Interviewer: The target is acylphosphatase from Hydrogenothermaceae, with this sequence: MQLHIIFAGRVQGVGFRKFVKKVANQMNVRGFVRNLPDGTVEVLAEADEETLKNFFQAIENGPPLASVNGIRYEFLEKEGGFDEFKIEY

The starting binder is this nanobody: DVQLVESGGGLVQPGGSLRLSCAASGFTISEYKMGWFRQAPGKEREFIGAIDPDGDGAFYAVSVKGRFTISRDNSKNTLYLQMNSLRPEDTAVYYCAAGRGKNILEDEYEYWGQGTLVTVSS

A model of the two together, with the target as the first chain:
Amino acid sequence: MQLHIIFAGRVQGVGFRKFVKKVANQMNVRGFVRNLPDGTVEVLAEADEETLKNFFQAIENGPPLASVNGIRYEFLEKEGGFDEFKIEY
Amino acid sequence: DVQLVESGGGLVQPGGSLRLSCAASGFTISEYKMGWFRQAPGKEREFIGAIDPDGDGAFYAVSVKGRFTISRDNSKNTLYLQMNSLRPEDTAVYYCAAGRGKNILEDEYEYWGQGTLVTVSS
């Protein structure tokens, strides 16, 4: 299963991508995180549903310097896309 | 005249659900981003969520994600907020708002409703 998240707010330039990668590695979540040109952070995560729900809760507020003002998200019944978690540019 | 009128507020127990409606008159909401806000007594107004003009995407505050769902029915000129798993901290006056532009998160709303009170209490 995949989870697609867009974080909006003060989310770029605050260590958000490194934070997400650290949590993903701790929880064995695959996928990527990247900054988008509109100032948001995109996460695509792949794991079982329970792991994805726990992962989402762990990252929802971002790192200490972030201020998350809005979240868009969608669970997708999709598999097999990733073998690790990467920061993409 | 342009109006936004919220309804569906009331008293509910913790863990309960409510569905709020926001009926627009004097304009069509199909060209507007629509948002929900709330204000508890003595607090600043808080962003709850917003939805694109087409209904394709919604953003939510972290405090309500997974519990609240925004939807719209442009044919009925109405915005909705489904609130599930309500907590005492959700007690507030809830406002709907309409704004122009493509940035769903910008706090530039032109029209505001008068509000509907939601009380979550045991």

Designer: Every structure and outcome here is a computed prediction, untested by experiment.

Interviewer: Numbering sequentially along each chain, take leucine in place of the binder's Asp52. Does that variant bind less well than the starting design?

Designer: No, it is predicted to bind better, and it becomes the incumbent, the best design so far and the base for further substitutions. Asp52, in CDR2, forms a salt bridge with the target's Arg72, whereas leucine only grazes that arginine. Meanwhile, Leu105 in the binder's CDR3 gains packing against the target's Asn69. That packing, or a more comfortable fit for an uncharged side chain, may outweigh the lost salt bridge.

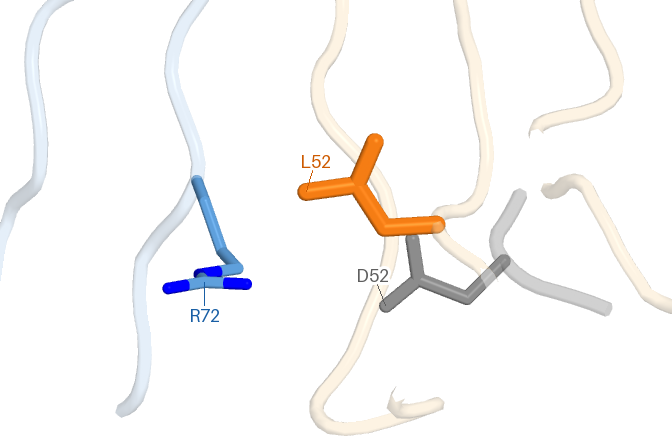
Leucine in place of Asp52 beside the target's Arg72, with the old side chain gray, the new one orange and the target residue blue. Here and below, any dashes link polar atoms that lie close in one sampled model; the text follows the consensus of the predictions, so the two can differ.

Interviewer: True or false: compared with the incumbent, arginine in place of the binder's Lys102 changes binding very little.

Designer: True, according to the prediction. This CDR3 position makes no steady contact with the target as either lysine or arginine, and the positive charge is preserved. The incumbent keeps its lysine.

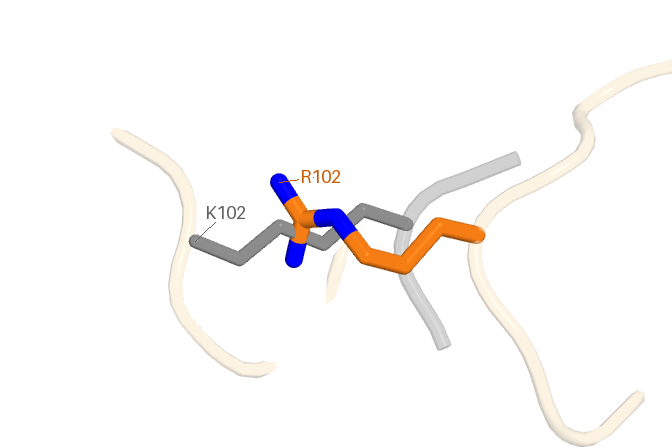
Arginine in place of Lys102, with no target residue close enough to be drawn.

Interviewer: Describe how the variant with glutamate in place of the binder's Gly55 binds compared with the incumbent.

Designer: It is predicted to bind more tightly. Glycine at this CDR2 position has no lasting contact with the target, but glutamate reaches the target's Arg72 and forms a salt bridge. The likely benefit is that the arginine has a negative partner again, while position 52 stays nonpolar. The new incumbent carries Leu52 and Glu55.

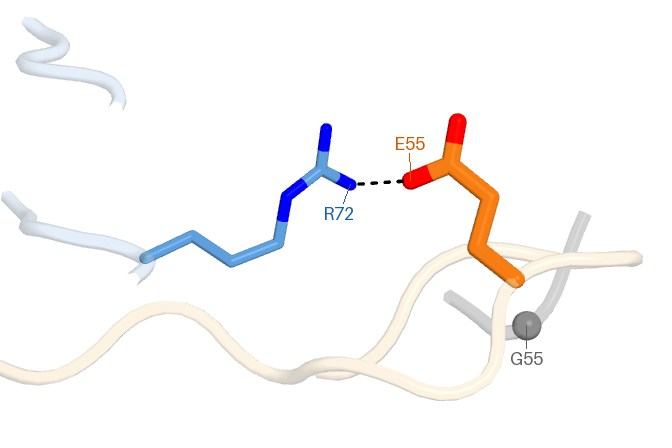
Glutamate in place of Gly55, shown with the target's Arg72.

Interviewer: Is the variant with arginine in place of the binder's Leu105 a stronger or weaker binder than the incumbent?

Designer: Neither, it is modelled as about on par. Leucine rests against the target's Asn69, while arginine hardly meets it. Loosening that contact has little apparent cost, which makes it a less convincing explanation for the earlier gain from Leu52. Leu105 stays.

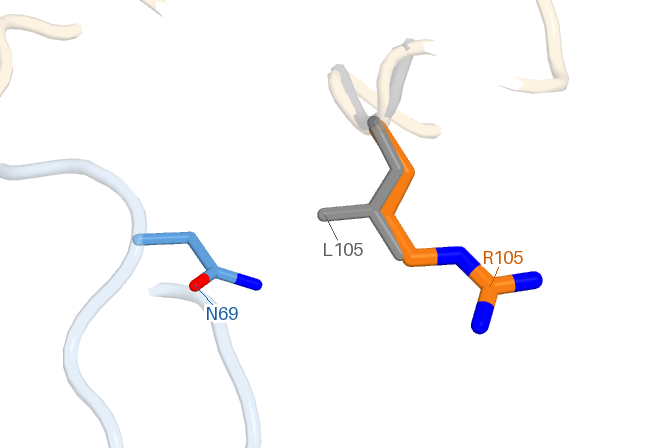
Arginine in place of Leu105, shown with the target's Asn69.

Interviewer: What's proline in place of the binder's Glu55 likely to do to binding?

Designer: Likely diminish it, the prediction says. The salt bridge to the target's Arg72 gives way to a glancing touch. Proline has no charge to offer, and its ring also restricts the backbone. Since glycine and proline both trail glutamate here, the charge pair is probably what helps, and Glu55 is retained.

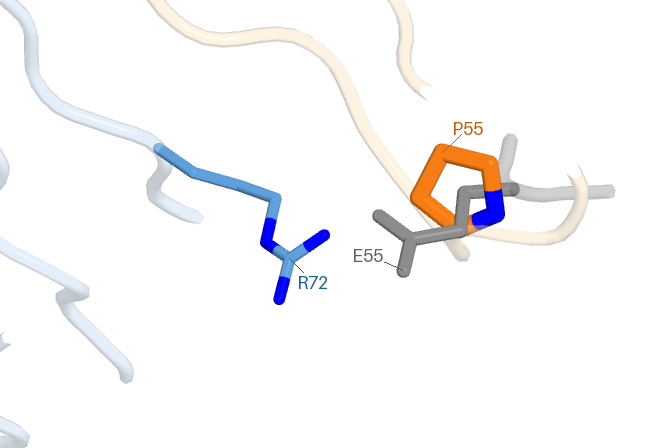
Proline in place of Glu55, shown with the target's Arg72.

Interviewer: Should tyrosine in place of the binder's Gly57 go into the affinity-maturation round?

Designer: No, it seems to undermine predicted binding severely. Gly57, in CDR2, only brushes the target's Arg72. Tyrosine lies against both Arg72 and Glu74 of the target and hydrogen bonds to the latter, so the contacts don't explain the loss. Perhaps the large, rigid ring is awkward to accommodate. The incumbent is unchanged.

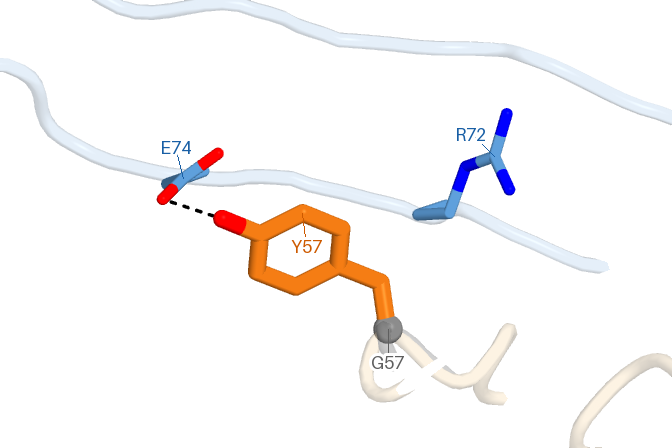
Tyrosine in place of Gly57, shown with the target's Arg72 and Glu74.

Interviewer: Does the variant with leucine in place of the binder's Gly57 and arginine in place of its Lys102 bind less well than the incumbent?

Designer: No, it is computed to bind better. Where glycine scarcely reaches the target's Arg72, leucine settles against it and the target's Glu74. Both have hydrocarbon stems beneath their charged tips, which can suit a nonpolar neighbour. Position 102 still has no steady target contact, and arginine there made little difference alone, so Leu57 is the likelier contributor. Both substitutions join Leu52 and Glu55 in the incumbent.

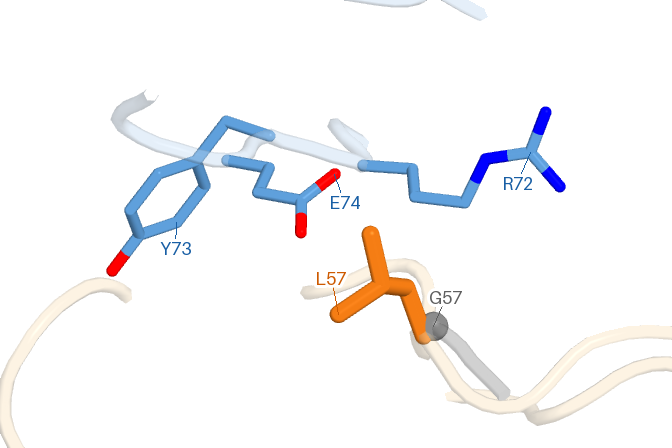
Leucine in place of Gly57, shown with the target's Arg72, Tyr73 and Glu74.

Interviewer: True or false: aspartate in place of the binder's Leu52, together with glycine in place of its Phe59, changes binding very little.

Designer: False. Predicted binding deteriorates sharply, and the variant cannot be placed reliably on the target. In the incumbent, Phe59 of CDR2 covers the target's Ile6, Ala8, Gly70, Ile71 and Arg72, a largely nonpolar patch of strand surface. Glycine removes that ring entirely, while aspartate undoes the earlier favorable substitution beside the target's Arg72. Either could contribute, and neither is kept.

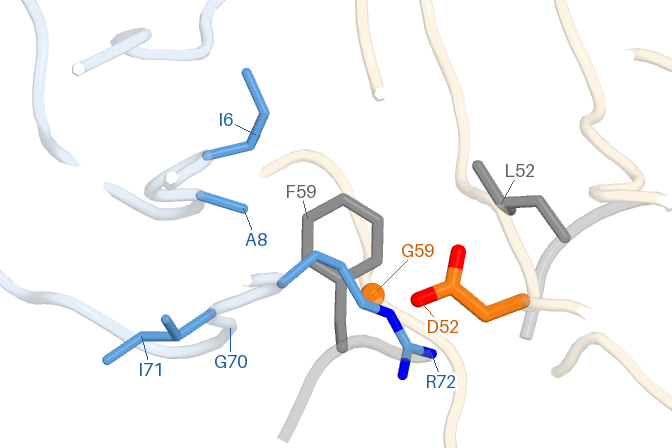
Glycine in place of Phe59 and aspartate in place of Leu52, shown with the target's Ile6, Ala8, Gly70, Ile71 and Arg72.

Interviewer: Describe how binding compares with the incumbent's when the binder has valine in place of Leu57 and methionine in place of Leu105.

Designer: It is predicted to be much weaker, so both leucines stay. Valine still sits against the target's Arg72 and Glu74, and methionine against its Asn69, so the contacts leave the drop unexplained. Valine is shorter and branches closer to the backbone, and methionine is more flexible, but this variant cannot separate their effects.

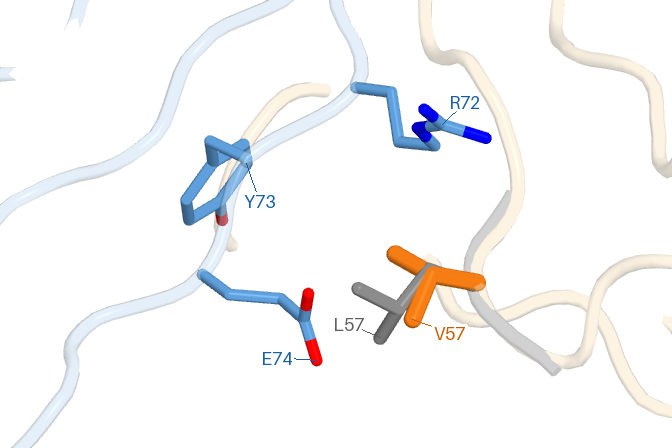
Valine in place of Leu57, shown with the target's Arg72, Tyr73 and Glu74.

Interviewer: Does isoleucine in place of the nanobody's Ala58 make a stronger or weaker binder than the incumbent?

Designer: Far weaker, as modelled. Ala58, in CDR2, only skims the target's Ile71 and Arg72, yet with isoleucine no dependable bound arrangement emerges. A bulky, branched side chain may disturb the stretch that positions the binder's Leu57 and Phe59. Alanine remains.

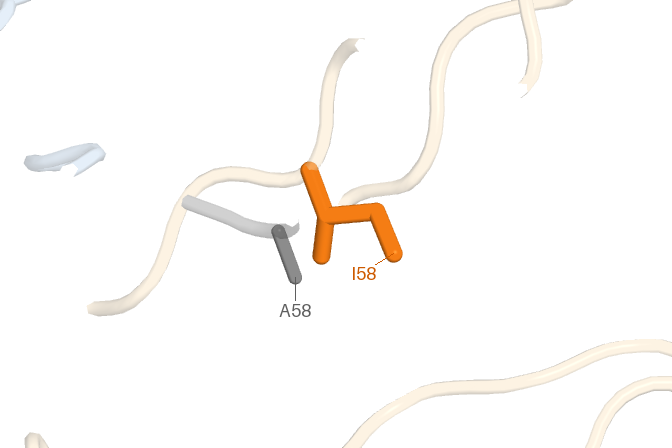
Isoleucine in place of Ala58, with no target residue near enough to be drawn.

Interviewer: What's serine in place of the binder's Phe59 likely to do to binding?

Designer: It is expected to diminish it greatly, and the binder's placement becomes uncertain. This substitution isolates position 59. A small, polar serine presumably cannot replace the broad ring that spans the target's Ile6, Ala8 and Gly70 through Arg72. The incumbent keeps phenylalanine.

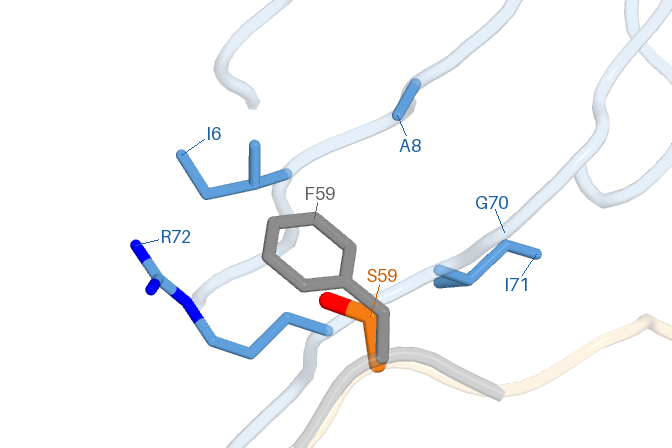
Serine in place of Phe59, laid onto the earlier design's pose, with the target's Ile6, Ala8, Gly70, Ile71 and Arg72.

Interviewer: Should arginine in place of the binder's Ala58, paired with isoleucine in place of its Leu105, go into affinity maturation?

Designer: No, the pair seems to undermine computed binding badly. In the incumbent, alanine lightly touches the target's Ile71 and Arg72, and leucine leans on its Asn69. The variant yields no trustworthy complex from which to read new contacts. Crowding at position 58 would fit the result for isoleucine there, though the substitution at 105 may share the blame.

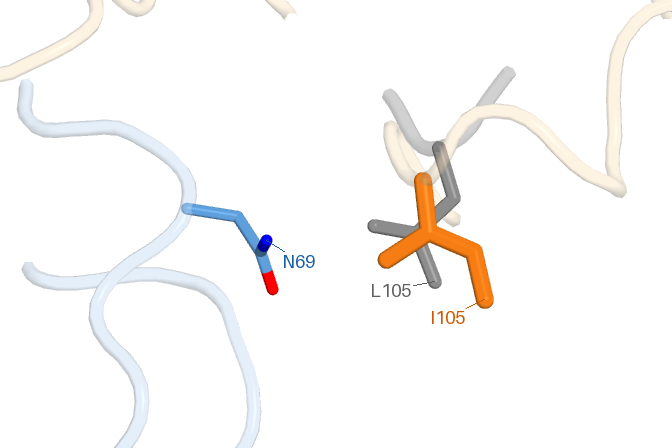
Isoleucine in place of Leu105, shown with the target's Asn69.

Interviewer: Does the variant with proline in place of the binder's Ala58 bind less well than the incumbent?

Designer: No, it is predicted to bind about as well. Proline keeps alanine's faint contact with the target's Ile71 and Arg72, although the binder's Phe59 loses its packing against the target's Gly70. Proline is compact, which supports the idea that this position has little room for larger side chains. With no clear gain, Ala58 stays.

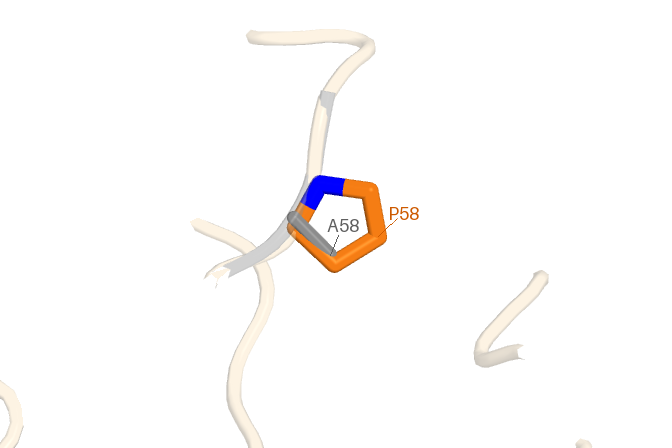
Proline in place of Ala58, with no target residue close enough to be drawn.

Interviewer: True or false: threonine in place of the binder's Leu52 changes binding very little.

Designer: False. Modelled binding deteriorates steeply, leaving no reliable placement on the target. Leucine has only marginal contact with the target's Arg72, so direct contacts don't account for this. It outperforms both aspartate and threonine, which suggests that its nonpolar bulk helps organize the binder's own surface. Leu52 is kept.

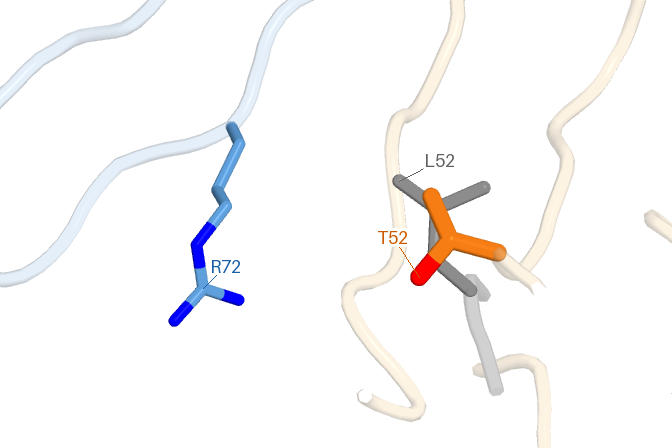
Threonine in place of Leu52, shown with the target's Arg72.

Interviewer: Describe how the variant with glutamine in place of the binder's Phe59 binds compared with the incumbent.

Designer: It binds far more weakly in the prediction, with no convincing bound structure, and is set aside. Glutamine is longer than serine, but ends in a polar amide. Extra reach alone appears insufficient on the patch that phenylalanine covers around the target's Ile6, Ala8 and Ile71.

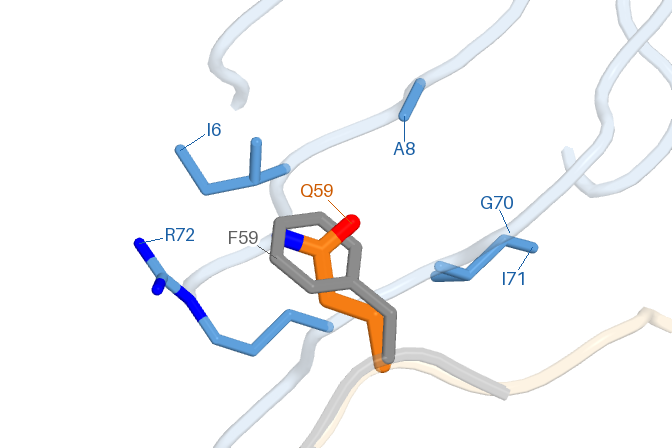
Glutamine in place of Phe59, laid onto the earlier design's pose, with the target's Ile6, Ala8, Gly70, Ile71 and Arg72.

Interviewer: With glutamate in place of its Phe59 and histidine in place of its Ile104, is the nanobody a stronger or weaker binder than the incumbent?

Designer: Much weaker, by prediction, and its position on the target is unresolved. Glutamate puts a charge where the ring meets the target's nonpolar patch, while histidine replaces a CDR3 residue that just grazes the target's Ala8 and Gly70. Losing Phe59 could be enough, judging by the single substitutions, but histidine's own effect is unknown. Neither is carried forward.

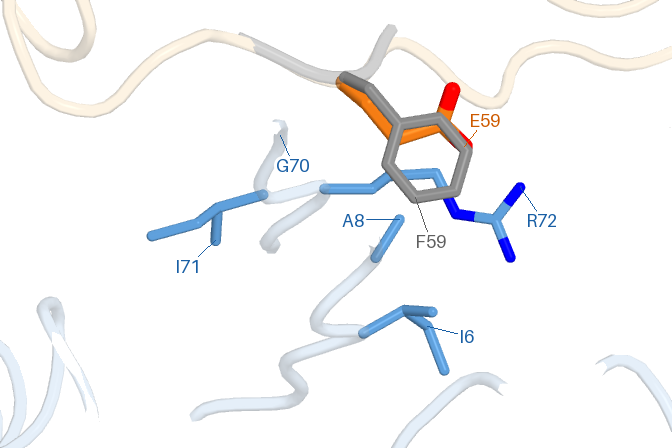
Glutamate in place of Phe59, laid onto the earlier design's pose, with the target's Ile6, Ala8, Gly70, Ile71 and Arg72.

Interviewer: What's serine in place of the binder's Leu57 likely to do to binding?

Designer: Likely diminish it, as computed. Serine maintains packing against the target's Arg72 but loses leucine's contact with its Glu74. This supports a contribution from Leu57 itself, which stays. Since tyrosine reaches both target residues and fares poorly, shape probably matters along with reach.

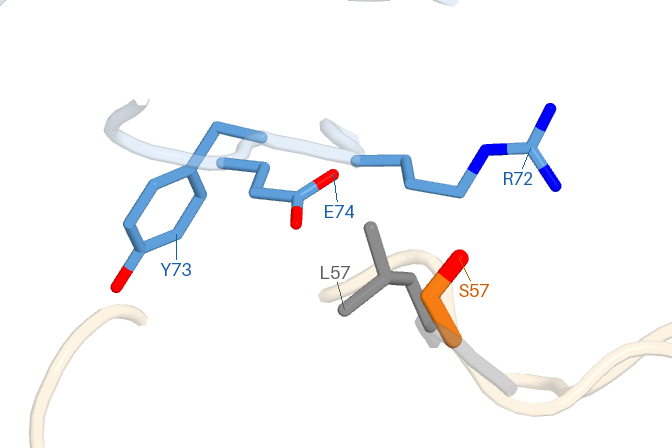
Serine in place of Leu57, shown with the target's Arg72, Tyr73 and Glu74.

Interviewer: Which design comes out best overall?

Designer: The one with leucine in place of Asp52, glutamate in place of Gly55, leucine in place of Gly57 and arginine in place of Lys102. It is predicted to bind far better than the starting design, with a confidently modelled interface. Its sequence is: DVQLVESGGGLVQPGGSLRLSCAASGFTISEYKMGWFRQAPGKEREFIGAILPDEDLAFYAVSVKGRFTISRDNSKNTLYLQMNSLRPEDTAVYYCAAGRGRNILEDEYEYWGQGTLVTVSS

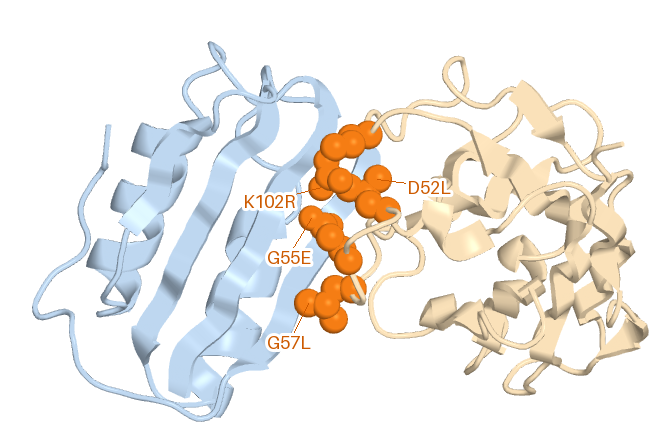
The whole final complex, with the target pale blue, the binder pale orange and the side chains that differ from the start as orange spheres.

Interviewer: What does this target want from a binder?

Designer: The predictions favor a CDR2 that lies against the target's strands, with support from the framework. The binder's Tyr60 makes a backbone-to-backbone hydrogen bond with the target's Ile71, its Val62 meets the target's Glu60 and Ile71, and its Phe47 joins Leu105 against the target's Asn69. The binder's Lys65 rests on the target's Phe56 and Tyr73 and forms a salt bridge with Glu60. Those framework residues are never varied, so their individual importance is unknown.

Within the binder's CDR2, the predictions favor phenylalanine at 59 for the nonpolar patch, glutamate at 55 to pair with the target's Arg72, and leucine at 57 to lie across that arginine and Glu74. They also favor leucine at 52 and a compact alanine or proline at 58, despite little direct contact. In CDR3, positions 102 and 105 each tolerate arginine. The choices to avoid, on these predictions, are polar residues at 52 or 59, bulk at 58, loss of the negative charge at 55, and either a large ring or a very small residue at 57.